# Side-chain substitutions in a minibinder against a sigma-70 family factor

The target is a sigma-70 family RNA polymerase sigma factor from Myxococcota, possibly a single domain of it. The site is mostly helical and mixes hydrophobic with charged side chains.

Target sequence: MSELPEFRRIFDEHAAFVWRSLRYLGVAERDVEDHVQEVFVAVHRRLGEFEWRSSLRTWIYAFCLRVASDYRRRAHVRRERFPSEFPEPQLNPNQERQVEHREMRDRLVAALEQLDDAKREVFVLYEIEELEMKDVVALVGCPLQTGYSRLRAARKILEESLQIAPQPHESEAEVAAESSRKEGA

Starting binder, 65 residues: MRRVEKEYEEVMNAKGVSPLKKLVSLVKLLEILESAEENGEDSEETKQLIERLLKAYRKFKERNQ

Predicted structure:
Amino acid sequence: MSELPEFRRIFDEHAAFVWRSLRYLGVAERDVEDHVQEVFVAVHRRLGEFEWRSSLRTWIYAFCLRVASDYRRRAHVRRERFPSEFPEPQLNPNQERQVEHREMRDRLVAALEQLDDAKREVFVLYEIEELEMKDVVALVGCPLQTGYSRLRAARKILEESLQIAPQPHESEAEVAAESSRKEGA
Amino acid sequence: MRRVEKEYEEVMNAKGVSPLKKLVSLVKLLEILESAEENGEDSEETKQLIERLLKAYRKFKERNQ
Repeated sequence: MSELPEFRRIFDEHAAFVWRSLRYLGVAERDVEDHVQEVFVAVHRRLGEFEWRSSLRTWIYAFCLRVASDYRRRAHVRRERFPSEFPEPQLNPNQERQVEHREMRDRLVAALEQLDDAKREVFVLYEIEELEMKDVVALVGCPLQTGYSRLRAARKILEESLQIAPQPHESEAEVAAESSRKEGA
Repeated sequence: MRRVEKEYEEVMNAKGVSPLKKLVSLVKLLEILESAEENGEDSEETKQLIERLLKAYRKFKERNQ
């Protein structure tokens, strides 16, 4: 029964990644802490079964995918409109900074909502959580080439969404870089 | 923290980095810095880097709206 210190270390090391993964996979911020707990309860129960055939992080993310998928099925039935009672603003400087950070994350989350589940899972695991594609495709259950194809499609869909309002000044620098292909080496 | 600052500079100044990748990187870096702040690494360097990231986001938002 000396697994508590090992589990505690695993929790401390991976809790932030689990929290972010669930958020980007569609678990609302209000609900995410309960679902982080659900992930780690499952990890604790099965830690002795982990056989080091994959990284521990990849193994834990399998639980994240299942928990998020189950949550999304239930959330589809529920209303999502919680913030109808916004607190009246208390005007302090930290409140404005927190609003901007939340806005930035919400913009990314909203963009991810434009993707179907298959593309979203690949994009979140590869681009955001920085798993290697071989681990991503093992988690989601698709061929390696399909994983890269989904990633490319996800990027294109999201990039087009962001380019609805092009800016010529900064866009010209990006266009020049793209057309040169950085072949200056 | 030096790794975070270096990563920010590489992403924001690199050629061929899409606006989407910049947004993702800004969000990730900000979350790392705020987590460090909560864990007691709340130096003036951390606060100023957070402000730089928020300014970069505002500029990004103006270009992509």

Target M104, L108, F123, I128, L158 and L162 provide nonpolar surface, accompanied by polar residues such as R20, Y24, R97, H101, E103, R105, R107 and E130. The binder approaches mainly through its second and third helices.

All structures and binding effects here are computed estimates, not measurements. Each mutant is built from and compared with the reference, the best design so far. Substitutions are always in the binder, and the residues they contact belong to the target.

## L20->A + E37->I + F60->H

Binder L20 rests against target F123, L158 and L162, E37 forms a salt bridge with R97, and F60 has no stable partner. Introduced into this binder, the set is a predicted setback for binding. A20 only grazes target I164, I37 scarcely reaches R97, and H60 lies against I164. Lost hydrophobic burial and the lost ion pair may both contribute.

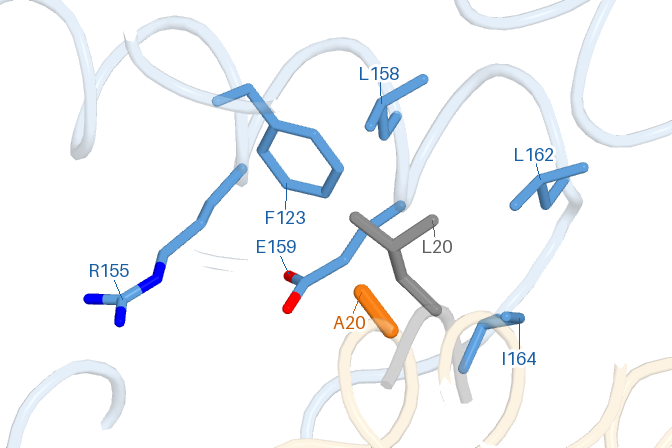
L20->A near target F123, L158 and L162, with the old side chain gray, the new one orange and target residues blue. Only one of the repeated predictions is pictured each time, with dashes for its possible hydrogen bonds; the text goes by what most predictions agree on, which may be fewer bonds.

## Y57->W

Binder Y57, in helix 3, lies on target M104. The Y57->W variant is predicted to bind more strongly and becomes the reference. Tryptophan keeps M104, extends to E103 and R107, and hydrogen-bonds to E103. Its larger ring probably covers the aliphatic parts of these side chains while supplying a hydrogen-bond donor.

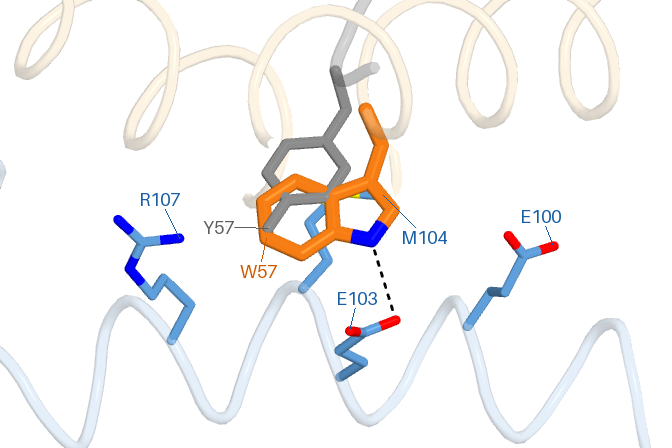
Y57->W with target E103, M104 and R107.

## V24->A + E31->T + E34->M

In helix 2, V24 contacts target F123, E31 pairs with R20 and hydrogen-bonds to Y24, and E34 pairs with R105. Together the substitutions are expected to weaken the complex. The binder shifts, bringing A24 to target I128 and both T31 and M34 to H101. Removing acids from an arginine-rich surface may matter, as may shrinking V24.

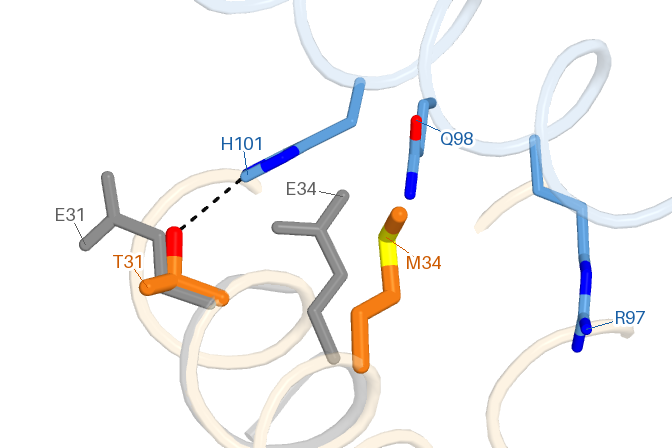
E31->T and E34->M near target R97, Q98 and H101, with the old binder overlaid on the new pose.

## S18->H + L23->Q + E34->D

Loop residue S18 grazes target E159, L23 sits against R107, L108 and L162, and E34 pairs with R105. The predicted effect is strongly unfavorable. No reliable binding arrangement emerges, so new contacts cannot be assigned. A polar amide in place of the interfacial leucine is a plausible cause, though it is not isolated.

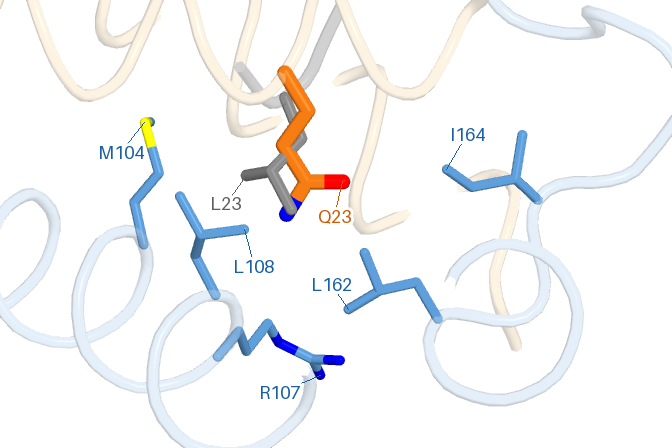
L23->Q with target R107, L108 and L162.

## P19->A

P19, at the start of helix 2, contacts target I164. When alanine is introduced, the modelled complex is about as tight, and the reference stands. A19 just brushes target L162, suggesting that the proline contact contributes little.

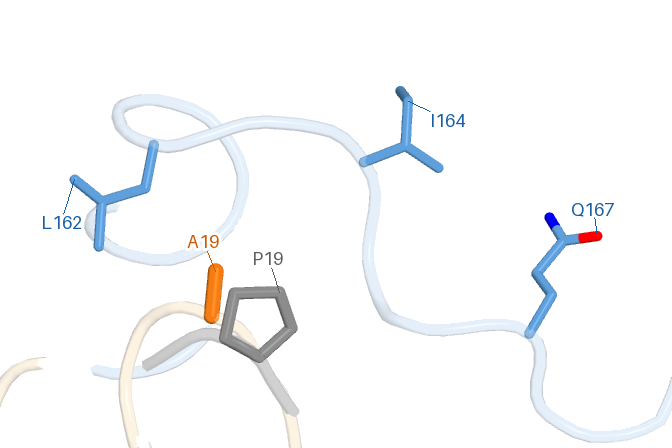
P19->A near target L162 and I164.

## K28->Y

Binder K28 lies against target E130 and forms a salt bridge with it. Tyrosine here is a large predicted setback. Y28 contacts target R20 instead, and binder L20 and L23 lose hydrophobic contacts. Although binder K21 takes up E130, the lysine at 28 probably helps seat helix 2 in a way the neutral ring cannot.

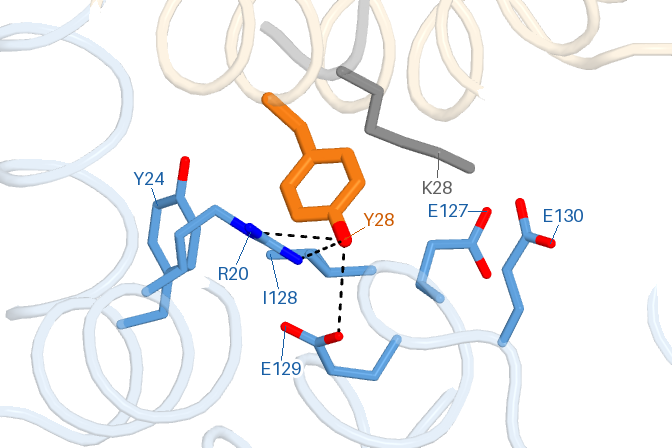
K28->Y with target R20, I128 and E130.

## G16->S + S18->A + V24->T + E31->W

G16 has no stable partner, S18 grazes target E159, V24 contacts F123, and E31 engages R20 and Y24. This variant is predicted to bind less strongly. W31 spreads over target W19, R20, R23, Y24 and R105, and T24 touches L108, F123 and I128, while the loop substitutions add little. Broader contact apparently fails to offset the lost polar bonds at 31 and reduced packing by binder L20 and L23.

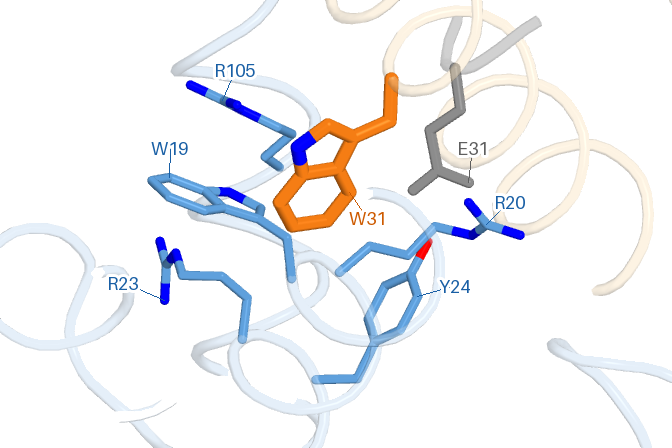
E31->W with target W19, R20, R23, Y24 and R105.

## V17->A + S18->E + L30->A + E34->M

V17 lacks a steady contact, S18 grazes target E159, L30 lies on H101 and M104, and E34 pairs with R105. The set is expected to leave the complex essentially unchanged and is not retained. A30 keeps both partners, M34 rests on target R97 and H101, and E18 approaches the like-charged E159. These positions seem tolerant, although gains and losses could cancel.

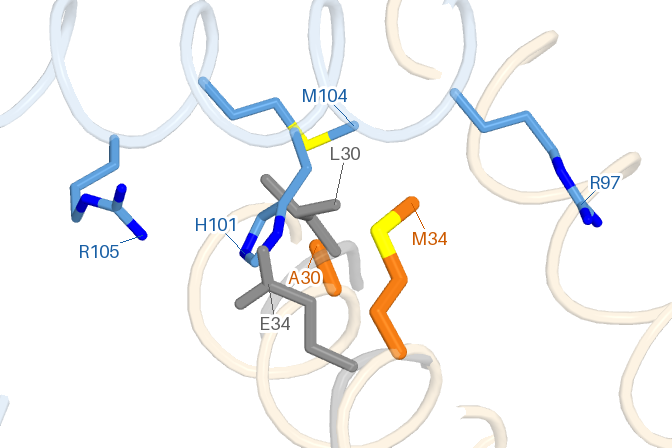
L30->A and E34->M with target R97, H101, M104 and R105.

## S18->A + L23->A + E31->R + I50->E

S18 skims target E159, L23 contacts R107, L108 and L162, E31 engages R20 and Y24, and I50 skims R97 and H101. The computed effect on binding is highly unfavorable. The binder moves, and A18 and A23 have no stable partners. R31 pairs with target E129 and E130, and E50 with R97. These new salt bridges apparently cannot compensate for losing the leucine and the original polar bonds at 31.

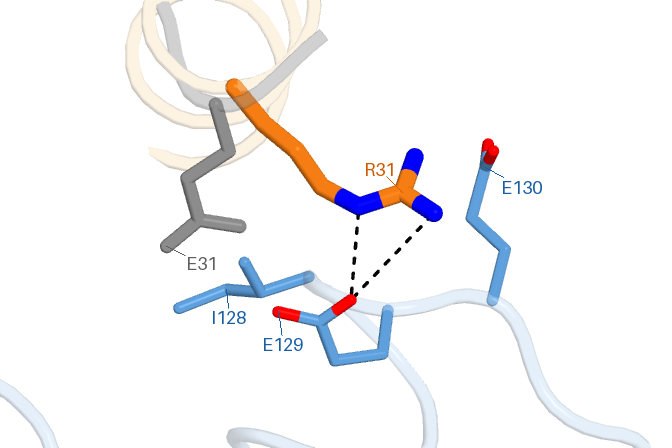
E31->R near target I128, E129 and E130, with the old binder overlaid on the new pose.

## S18->L + E31->Q + N64->W

S18 lightly touches target E159, E31 engages R20 and Y24, and N64 brushes R107, L162, Q163 and I164. With these substitutions, the predicted complex is weaker. L18 settles against target E159, and W64 against R107, L162 and I164. Q31 keeps the hydrogen bond to target Y24 but cannot form the R20 salt bridge, which suggests that the charge matters.

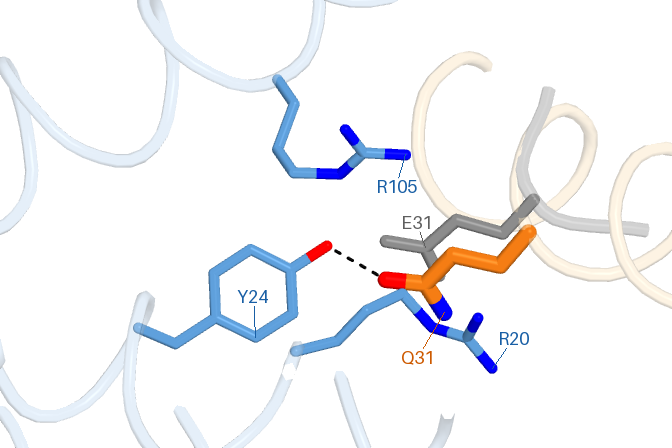
E31->Q with target R20, Y24 and R105.

## K21->M + E31->D + F60->I

K21 and F60 have no stable partners, while E31 bonds to target R20 and Y24. The combination is a modelled setback for binding. M21 reaches target E127, and I60 remains unengaged. D31 keeps the Y24 hydrogen bond but pairs with R105 instead of R20, and binder W57 loses its hydrogen bond to E103. Glutamate's length may therefore matter as well as its charge.

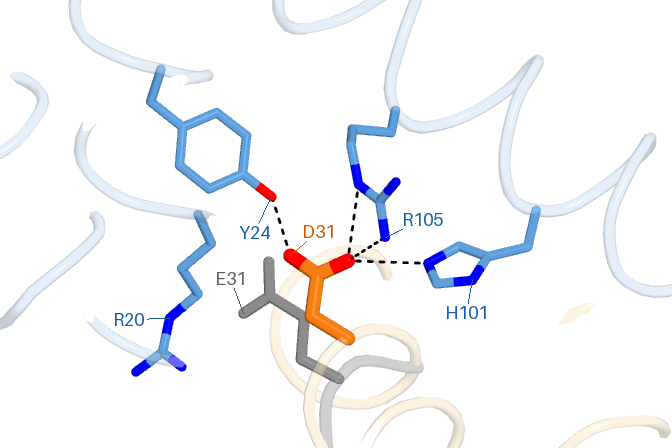
E31->D with target R20, Y24, H101 and R105.

## K21->R + L23->I + K61->E

K21 is unengaged, L23 contacts target R107, L108 and L162, and K61 pairs with E103. This variant is predicted to bind much less strongly. In a shifted pose, R21 pairs with target E127 near the like-charged R155, I23 contacts only I164, and E61 pairs with R107. Binder W57 loses E103. Either the beta-branched shape at 23 or the charge reversal at 61 could displace the binder.

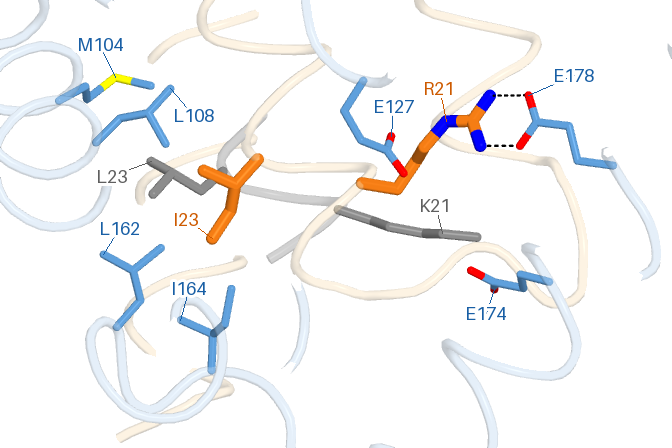
L23->I and K21->R with target L108, E127, L162 and I164.

## V4->A + L54->E + F60->W

V4 and F60 make no steady target contact, and L54 lies on target H101. The set is expected to strengthen the complex and becomes the reference. A4 stays unengaged. E54 pairs with target R97 and hydrogen-bonds to H101, despite the nearby E100, while W60 reaches R107 and L162. Both helix 3 substitutions plausibly contribute, but their shares cannot be separated.

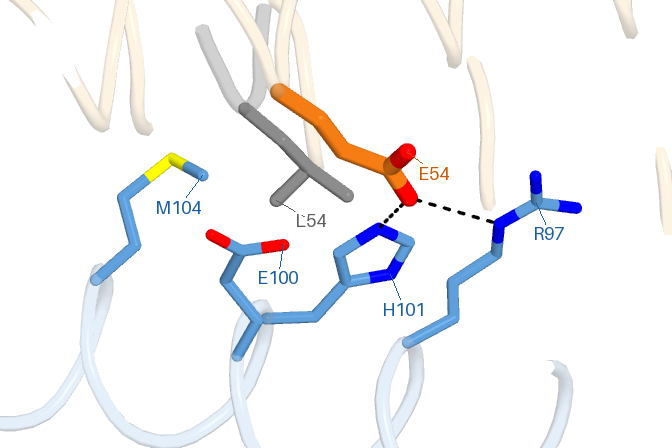
L54->E with target R97, E100, H101 and M104.

## E34->Q

Binder E34 forms a salt bridge with target R105. Glutamine has no appreciable predicted effect, and the reference is kept. Q34 hydrogen-bonds to target H101 and R105, so a charge seems unnecessary here.

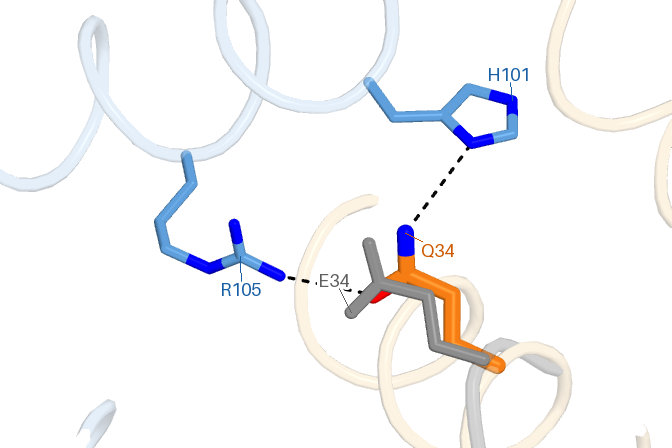
E34->Q with target H101 and R105.

## T46->V

T46, in helix 3, has no stable target contact. When valine is introduced, the computed complex is no different, and the substitution is not kept. V46 is equally unengaged, consistent with a position outside the interface.

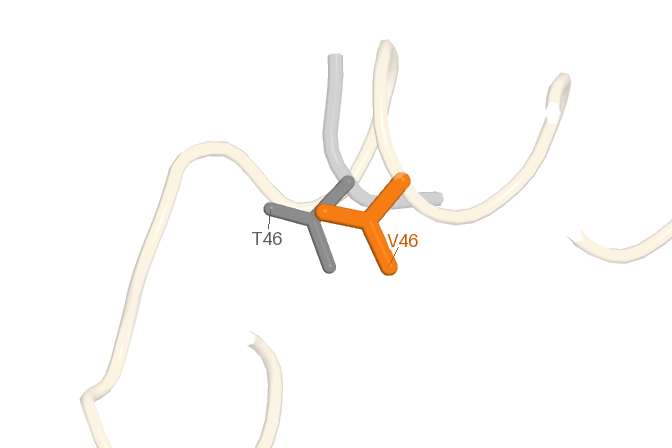
T46->V, with no target residue close enough to be drawn.

## L20->V + L23->Q + W57->I

L20 contacts target F123, L158, E159 and L162, L23 contacts R107 and L108, and W57 covers E100, E103, M104 and R107. The set is a major predicted setback. The mutant has no dependable placement on the target. Shrinking or polarizing these hydrophobic side chains together probably removes too much packing.

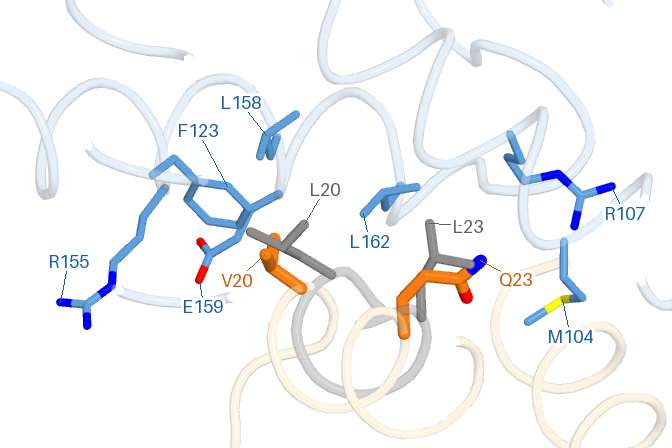
L20->V and L23->Q with target R107, F123, L158 and L162.

## L26->I + E34->Q + K47->E + I50->L

L26 grazes target M104, E34 pairs with R105, K47 has no stable partner, and I50 contacts R97. This variant is predicted to bind more strongly and becomes the reference. I26 rests on target M104, Q34 hydrogen-bonds to R105, E47 pairs with R97, and L50 spans R97 and H101. Since E34->Q alone is neutral, the gain likely comes from the new salt bridge, the closer packing, or both.

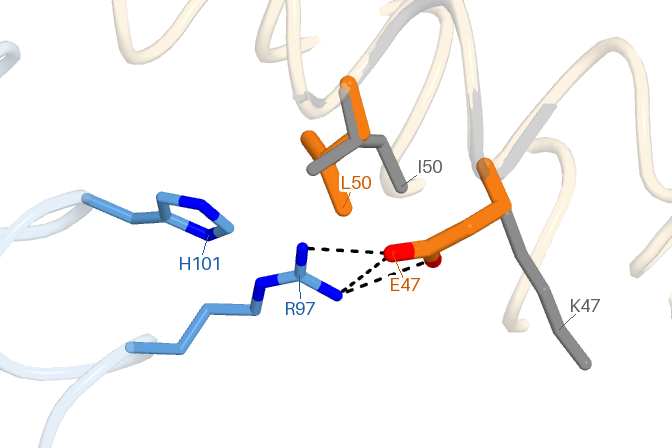
I50->L and K47->E with target R97 and H101, the old binder overlaid on the new pose.

## L53->R

Binder L53, in helix 3, sits against target M104. Arginine is expected to weaken the complex greatly, so the reference stands. No credible bound arrangement is found. A long, charged side chain probably suits this nonpolar contact poorly and may also disturb the binder's own helix packing.

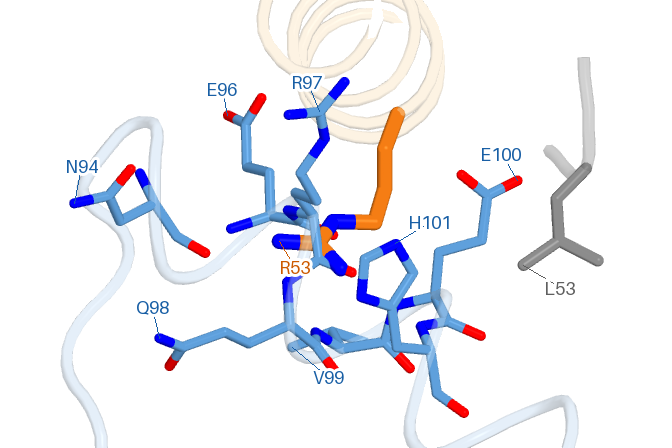
L53->R near target R97, E100 and H101, with the variant overlaid on the earlier design's pose.

## The best design

The best design carries V4->A + L26->I + E34->Q + K47->E + I50->L + L54->E + Y57->W + F60->W. It is predicted to bind far better than the starting binder, with a confidently modelled interface.

Final sequence: MRRAEKEYEEVMNAKGVSPLKKLVSIVKLLEILQSAEENGEDSEETEQLLERLEKAWRKWKERNQ

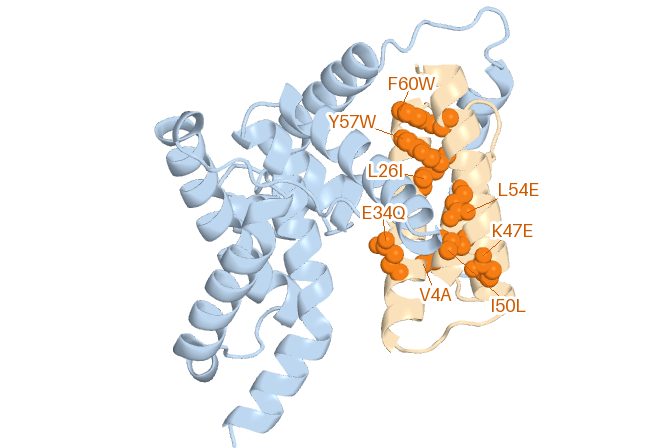
The final complex, with the target pale blue, the binder pale orange and side chains that differ from the start as orange spheres.

## What this target wants from a binder

The predictions favor a hydrophobic center spanning helices 2 and 3. Binder L20 covers target F123, L158 and L162, L23 meets R107 and L108, and I26 and L53 rest on M104. Tryptophan at 57, beside target E103, M104 and R107, is the one predicted gain shown in isolation. W60 and L50 extend the packing within favorable combinations.

Around this center, the predictions favor complementary charges: binder E31 toward target R20 and Y24, K28 near I128 and E130, E47 and E54 toward R97, and K61 toward E103. Position 34 accepts glutamate or glutamine, and alanine at 19 or valine at 46 makes little difference.

The clearest substitutions to avoid are tyrosine at 28 and arginine at 53. Every mutant that replaces L20, L23 or E31 is also predicted to bind less well, though always with other substitutions present. New contacts elsewhere do not rescue those mutants, so the predictions favor keeping these residues and extending the interface along helix 3.